# Substitutions in a minibinder designed against a Ralstonia OmpA family protein

The target is an OmpA family protein from Ralstonia.

Target sequence: MVDLSFAPGSAQLTTAERVKLVRLLEMIKEKWCPLEGVGVSSHVDATEAADAPARAALAKKRADEVVSELKAFGVPSHILYAESDKHVARPLPWTGIVEVEAVGGSYQMPCPSPQNEHGFHVPVGH

Starting binder sequence: MRDPVERLRELIREFRRMGNPELELDLLVLEAALRVAEEANGEEREAFREIIERAERRARAAS

Co-folded model of the target and the binder:
């Protein structure tokens, strides 16, 4: 799991956060067998936008930006899941954080699951 | 000078030349890092140091 920080009110991924995603890819190559999913969870509170539609829009834009980056890095879209409905009127200590979590089977090497064209071990049966 | 864009391009060329299937995910990681580095300002060089050093170790081990 990696936490991506966004500036208040911004959905722009900075270089430092994009490098965190590249490092996550390295860890997935080494440890996930198979990679069953990558989850993206966006958190926005009232300190960033006063009304609920604005909070939902910012949360979605941040999640969409992270999903777009993960797709560009070769994560299959059918195992990418985004959740951006965690937006609340009260302050959250983790507001402005997008959590990215790799989900899958036990860490085992050598992996019996086949690698796809981007080198990720995906579940058998697709 | 240690330009991460130049160094990443060199490593990508080397990994492609080697053609080692065990390094294909490593190559994808390098290509992702290059995409980020090409958009970065020069003061962000340290962000790429560990990725480059790891790729250099992998290349030596695989050669």
């Amino acid at each position: 799991m990696v936490d991506l920080s966004f500036a208040p009110g911004s959905a722009q991924l900075t270089t430092a956060e994009r490098v965190k995603l590249v490092r996550l890819l390295e860890m997935i190559k080494e440890k996930w067998c198979p990679l069953e999913g990558v989850g993206v969870s966006s958190h926005v509170d009232a300190t960033e936008a006063a009304d609920a539609p604005a909070r939902a829009a910012l949360a979605k834009k941040r999640a969409d930006e992270v999903v777009s980056e993960l797709k560009a890095f070769g994560v299959p879209s059918h195992i990418l899941y985004a959740e951006s409905d965690k937006h609340v009127a009260r302050p959250l200590p983790w507001t402005g954080i997008v959590e990215v979590e790799a989900v899958g089977g036990s860490y085992q090497m050598p992996c019996p699951s086949p690698q796809n064209e981007h080198g990720f071990h995906v579940p058998v049966g697709h | 000078m240690r330009d991460p864009v130049e160094r990443l391009r060199e490593l990508i060329r080397e990994f492609r030349r080697m053609g080692n299937p065990e390094l294909e995910l490593d190559l994808l990681v390098l290509e992702a890092a290059l995409r980020v580095a090409e958009e970065a300002n020069g003061e962000e060089r340290e962000a790429f140091r560990e990725i480059i050093e790891r790729a250099e170790r992998r290349a030596r081990a695989a050669s």

All structures and binding effects described here are computed predictions, and none has been measured.

## 1. Alanine 32 to leucine

The first mutant changes alanine 32 to leucine in the binder's second helix, where the alanine touches target Phe73. The substitution pushes predicted binding sharply upward, and this mutant becomes the working design.

Leu32 keeps Phe73 and also reaches target Val22, probably filling hydrophobic space that a methyl group leaves empty. The gain comes despite the loss of salt bridges from binder Asp26 to target Lys29 and from binder Arg35 to target Glu69.

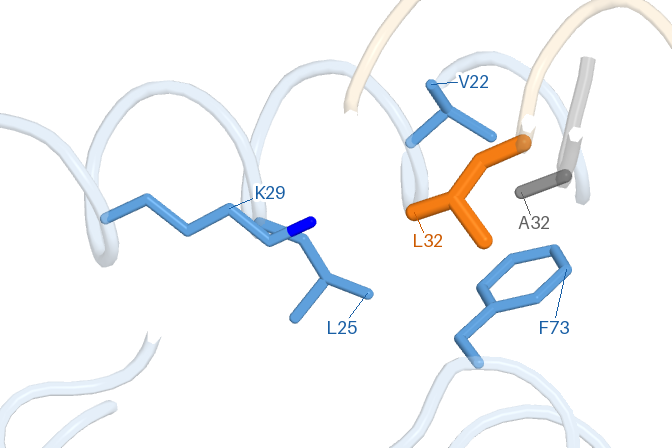
Alanine 32 to leucine, with the old side chain in gray, the new in orange, and target Val22, Leu25, Lys29 and Phe73 in blue. Only one of the repeated predictions is pictured each time, with dashes for its possible hydrogen bonds; some don't hold up in repeat predictions, and the text doesn't count them.

## 2. Leucine 25 to glycine

Binder Leu25, also in helix 2, rests against target Lys29 and Gly119. Changing it to glycine gives a mutant that is probably indistinguishable from the working design, which is retained.

Gly25 makes no lasting contact with the target, so the leucine's contacts appear dispensable at this stage.

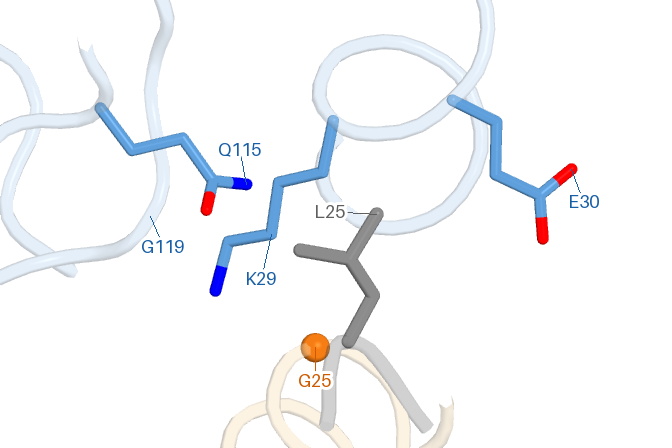
Leucine 25 to glycine, near target Lys29, Glu30 and Gly119.

## 3. Leucine 25 to tyrosine and alanine 33 to isoleucine

This mutant changes leucine 25 to tyrosine and, further along helix 2, alanine 33 to isoleucine. The leucine contacts target Lys29 and Gly119, while the alanine only grazes target Val22. With both substitutions in place, predicted binding falls steeply, and neither is kept.

The binder can no longer be placed reliably on the target. Both side chains grow, so crowding is plausible, but either could be responsible.

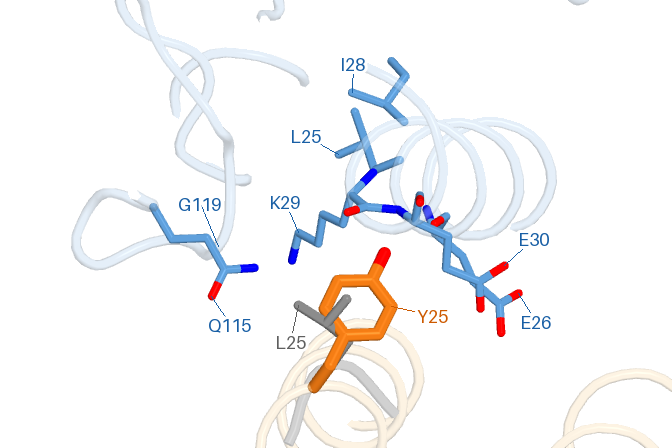
Leucine 25 to tyrosine, overlaid on the earlier pose beside target Glu26, Lys29, Glu30 and Gly119.

## 4. Glutamate 14 to arginine and isoleucine 51 to arginine

Glutamate 14 to arginine alters a helix 1 residue with no regular target contact. Isoleucine 51 to arginine alters a helix 3 residue lying against target Val22 and Arg23. The pair is expected to weaken the complex greatly and is set aside.

No dependable binding geometry emerges. Arg51 would bring positive charge toward target Arg23 and remove a hydrophobic partner for Val22, although Arg14 may also contribute.

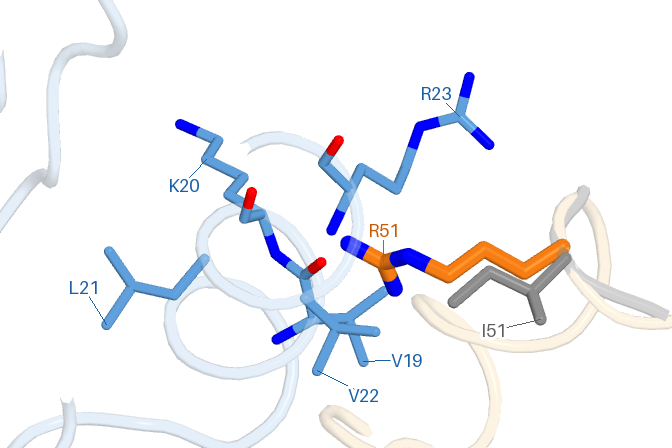
Isoleucine 51 to arginine, overlaid on the earlier pose near target Val19, Val22 and Arg23.

## 5. Glutamate 44 to isoleucine

Binder Glu44, in the loop between helices 2 and 3, touches target Thr15. The binder bearing glutamate 44 to isoleucine is predicted to underperform the working design by a wide margin and is dropped.

Its position on the target is uncertain. The glutamate hydrogen-bonds to Thr15 in the starting design, which an isoleucine side chain cannot do, and a β-branched residue may also suit this loop poorly.

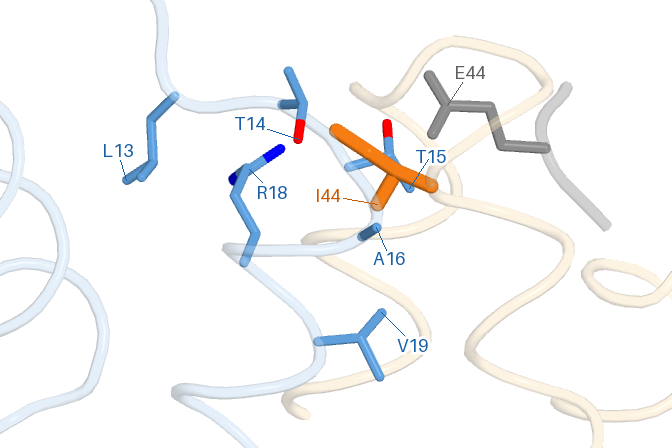
Glutamate 44 to isoleucine, overlaid on the earlier pose near target Thr15, Ala16 and Arg18.

## 6. Glutamate 44 to glutamine and alanine 47 to tryptophan

Glutamate 44 to glutamine revisits the contact with target Thr15. It accompanies alanine 47 to tryptophan in helix 3, where the alanine brushes target Ala16 and Val19. Together they drive predicted binding far downward, and the working design stands.

The mutant has no well-defined docking arrangement. Glutamine keeps the length of glutamate but loses its charge, while tryptophan may be too bulky for the space. The two effects cannot be separated.

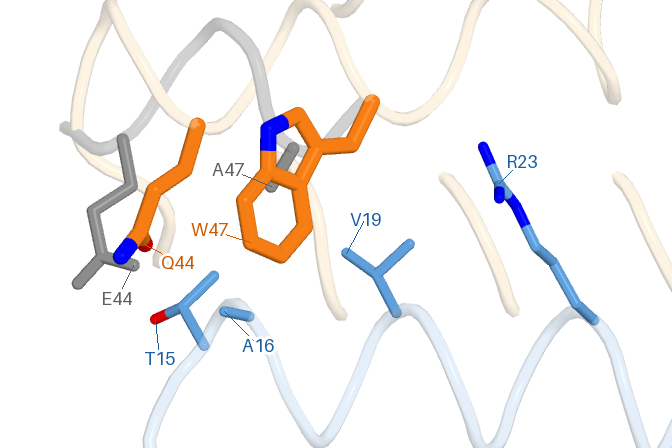
Glutamate 44 to glutamine and alanine 47 to tryptophan, with target Thr15, Ala16, Val19 and Arg23.

## 7. Valine 29 to isoleucine and glutamate 39 to isoleucine

Both substitutions lie in helix 2. Valine 29 to isoleucine enlarges a residue touching target Glu26, and glutamate 39 to isoleucine replaces the salt-bridge partner of target Arg18. The mutant probably binds much more loosely than the working design and is not pursued.

Its contacts cannot be assigned with confidence. Losing the charge pair is a reasonable explanation, but the added bulk at position 29 is not excluded.

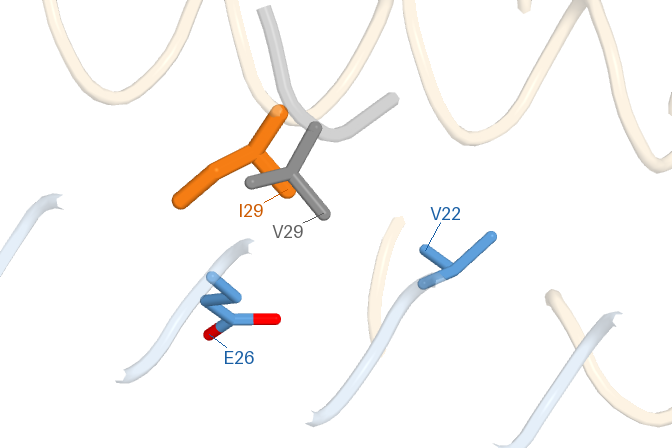
Valine 29 to isoleucine, beside target Val22 and Glu26.

## 8. Asparagine 20 to aspartate and leucine 28 to phenylalanine

Asparagine 20 to aspartate changes a loop residue with no persistent target contact. Leucine 28 to phenylalanine changes a helix 2 residue that meets target His118. With the pair in place, predicted binding rises, and both enter the working design.

Asp20 stays clear of the target, whereas Phe28 exchanges His118 for target Leu25, Lys29 and Phe120. Binder Leu32 also gains target Leu25, though binder Ile51 loses Val22 and Arg23. The ring probably extends the hydrophobic core of the interface, but neither substitution is tested alone.

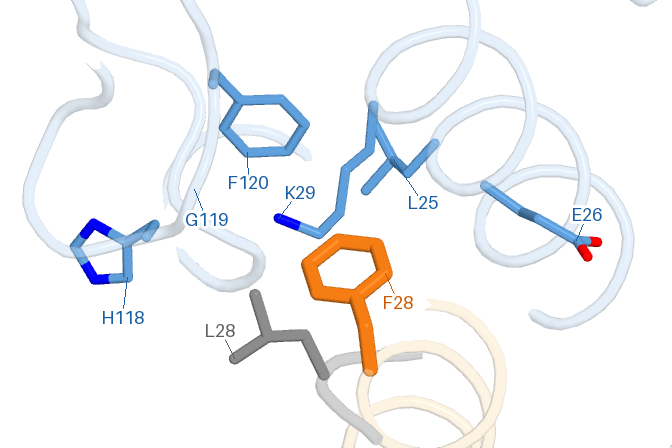
Leucine 28 to phenylalanine, among target Leu25, Lys29, His118 and Phe120.

## 9. Methionine 18 to arginine

Binder Met18, in helix 1, does not consistently touch the target. Methionine 18 to arginine is expected to leave the complex essentially unchanged and is not adopted.

The arginine likewise finds no partner, which presumably explains why the added charge matters so little.

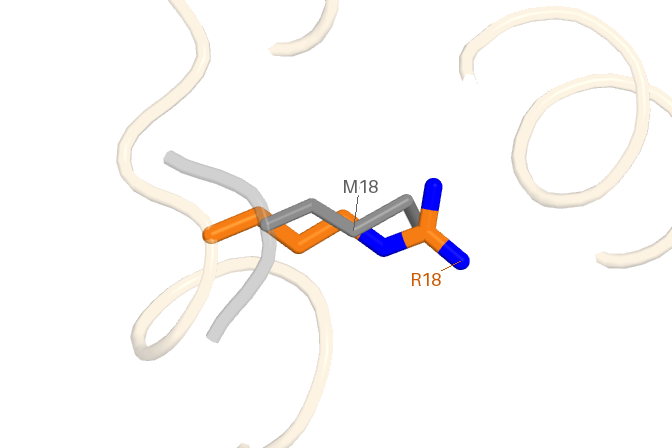
Methionine 18 to arginine, with no target residue close enough to draw.

## 10. Leucine 25 to phenylalanine

Binder Leu25 now lies against target Glu26, Lys29 and Glu30. The binder bearing leucine 25 to phenylalanine is predicted to fall far short of the working design, so leucine stays.

Phe25 retains only Glu26, and the nearby binder Phe28 loses target Leu25 and Phe120. Since glycine is tolerated in the earlier background and both aromatic mutants fare poorly, the likely problem is a bulky ring disturbing its neighbours.

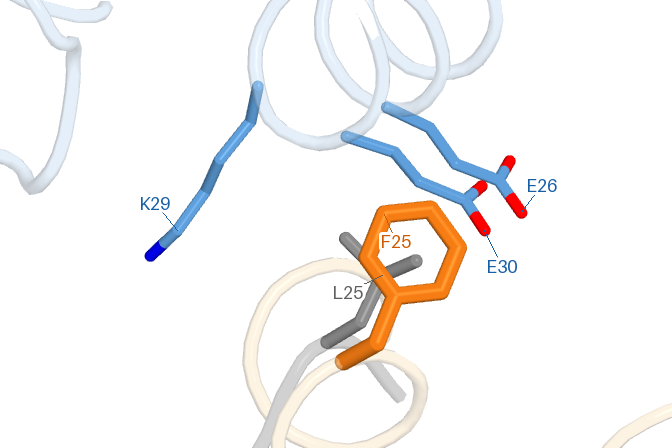
Leucine 25 to phenylalanine, beside target Glu26, Lys29 and Glu30.

## 11. Phenylalanine 28 to tyrosine

Phenylalanine 28 to tyrosine adds a hydroxyl to the binder ring that contacts target Leu25, Lys29 and Phe120. This moves predicted binding downward, and phenylalanine is kept.

Tyr28 retains Lys29 and hydrogen-bonds to the backbone of target Phe73, but leaves Leu25 and Phe120. Binder Leu32 also loses target Leu25, and binder Val36 loses Phe73. The new hydrogen bond apparently fails to repay the lost nonpolar packing.

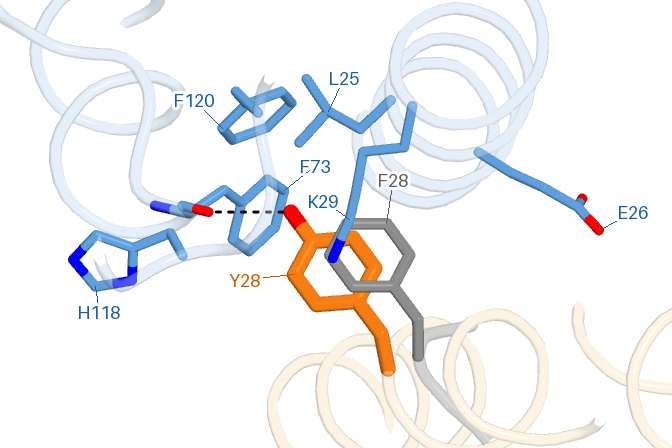
Phenylalanine 28 to tyrosine, with target Leu25, Lys29, Phe73 and Phe120.

## 12. Valine 36 to aspartate

Binder Val36, in helix 2, sits against target Arg18 and Phe73. Valine 36 to aspartate probably makes the complex far looser than that of the working design and is rejected.

The model settles on no reliable arrangement. Although aspartate might pair with Arg18, burying a carboxylate beside Phe73 is likely to cost more than such pairing returns.

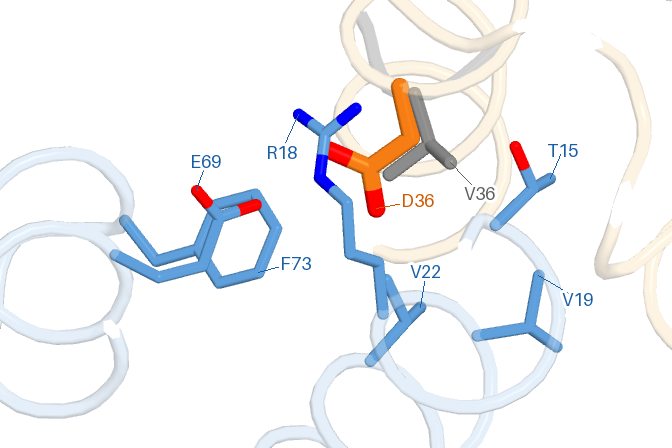
Valine 36 to aspartate, overlaid on the earlier pose among target Arg18, Val22, Glu69 and Phe73.

## 13. Glutamate 44 to aspartate and phenylalanine 48 to glycine

Glutamate 44 to aspartate shortens the loop residue that hydrogen-bonds to target Thr15. Phenylalanine 48 to glycine removes a helix 3 ring covering target Thr15 and Val19. With both in place, predicted binding drops sharply, and neither is carried forward.

The bound position is again unresolved. Aspartate may not reach Thr15, while glycine would leave a cavity and could destabilize the helix. Either might suffice.

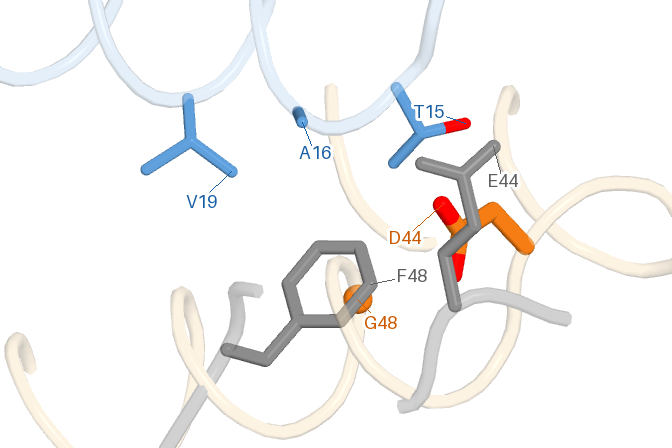
Glutamate 44 to aspartate and phenylalanine 48 to glycine, near target Thr15, Ala16 and Val19.

## 14. Aspartate 3 to glutamate

Binder Asp3 lies in the N-terminal loop, without stable contact with the target. Aspartate 3 to glutamate is expected to leave binding about where it is, and the working design is retained.

Glu3 preserves the charge and also stays off the interface, consistent with the neutral result.

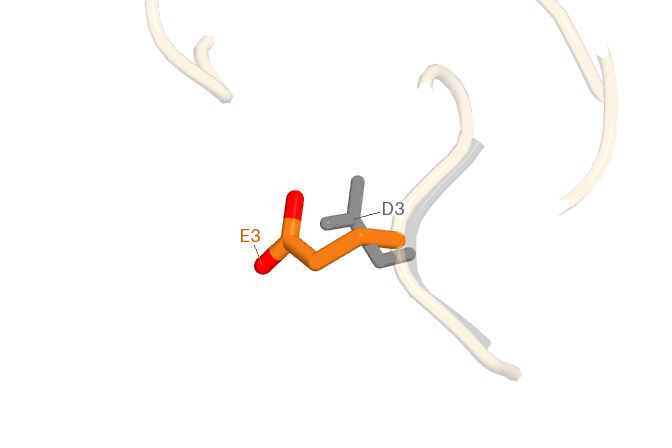
Aspartate 3 to glutamate, with no target residue within drawing range.

## 15. Valine 36 to glutamine

Valine 36 to glutamine places an uncharged polar residue where the binder meets target Arg18 and Phe73. This mutant is predicted to perform far below the working design and is discarded.

Gln36 hydrogen-bonds to Arg18 and still touches Phe73, but binder Glu39 no longer packs against Arg18. Taken with the aspartate mutant, this suggests that the site prefers a compact nonpolar side chain.

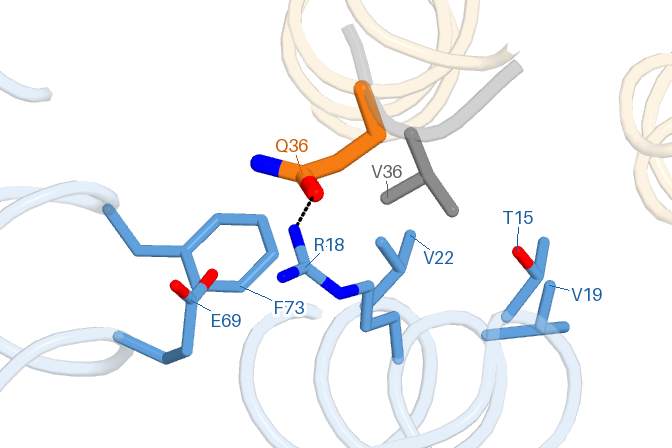
Valine 36 to glutamine, among target Arg18, Val22, Glu69 and Phe73.

## 16. Glutamate 43 to leucine and arginine 49 to glutamate

This mutant combines glutamate 43 to leucine, in the loop before helix 3, with arginine 49 to glutamate within that helix. Neither original residue steadily contacts the target. The pair moves predicted binding in neither direction and is not adopted.

The replacements also remain out of contact. Binder Glu44 gains a hydrogen bond to the backbone of target Thr15, with no evident benefit.

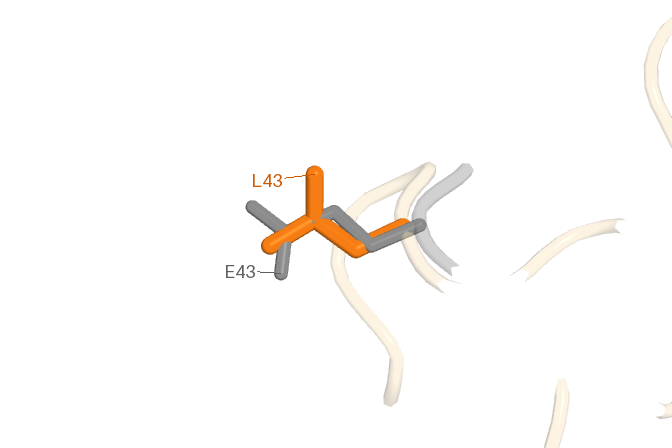
Glutamate 43 to leucine, with no target residue near enough to show.

## The resulting design and what the target favors

The best design is mutant 8, which carries asparagine 20 to aspartate, leucine 28 to phenylalanine and alanine 32 to leucine. It is predicted to bind far better than the starting binder, through a confidently modelled interface.

Final binder sequence: MRDPVERLRELIREFRRMGDPELELDLFVLELALRVAEEANGEEREAFREIIERAERRARAAS

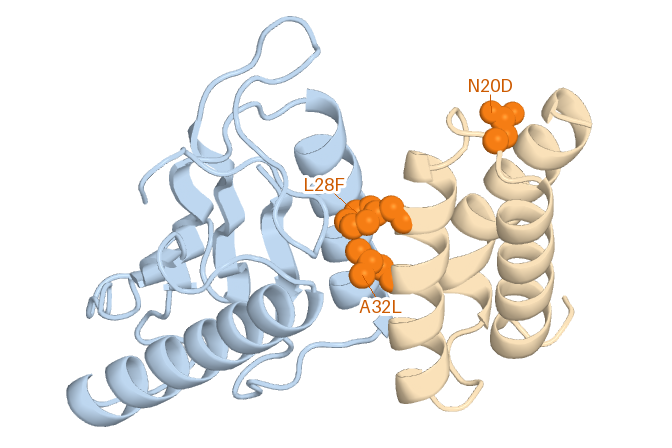
The whole final complex, with the target in pale blue, the binder in pale orange, and side chains that differ from the start as orange spheres.

The predictions favor a nonpolar face on binder helix 2, set against target Val22, Leu25, Phe73 and Phe120. Leucine at position 32 provides the clearest gain. Phenylalanine is preferred to tyrosine at position 28, and valine to aspartate or glutamine at position 36.

Around this core, the predictions support keeping binder Glu44 at target Thr15. They also support Glu39 opposite target Arg18 and Phe48 over target Thr15 and Val19, though these are changed only in double mutants. Binder Glu50 and Arg54 form modelled salt bridges with target Arg23 and Glu26, whose importance is untested.

The changes to avoid are an aromatic ring at binder position 25 and polar groups in the nonpolar core, even when they add a hydrogen bond. Added bulk at positions 29, 33 and 47 and positive charge at position 51 are suspect on less direct evidence. The substitutions tried away from the interface, at positions 3, 18, 43 and 49, offer no predicted gain.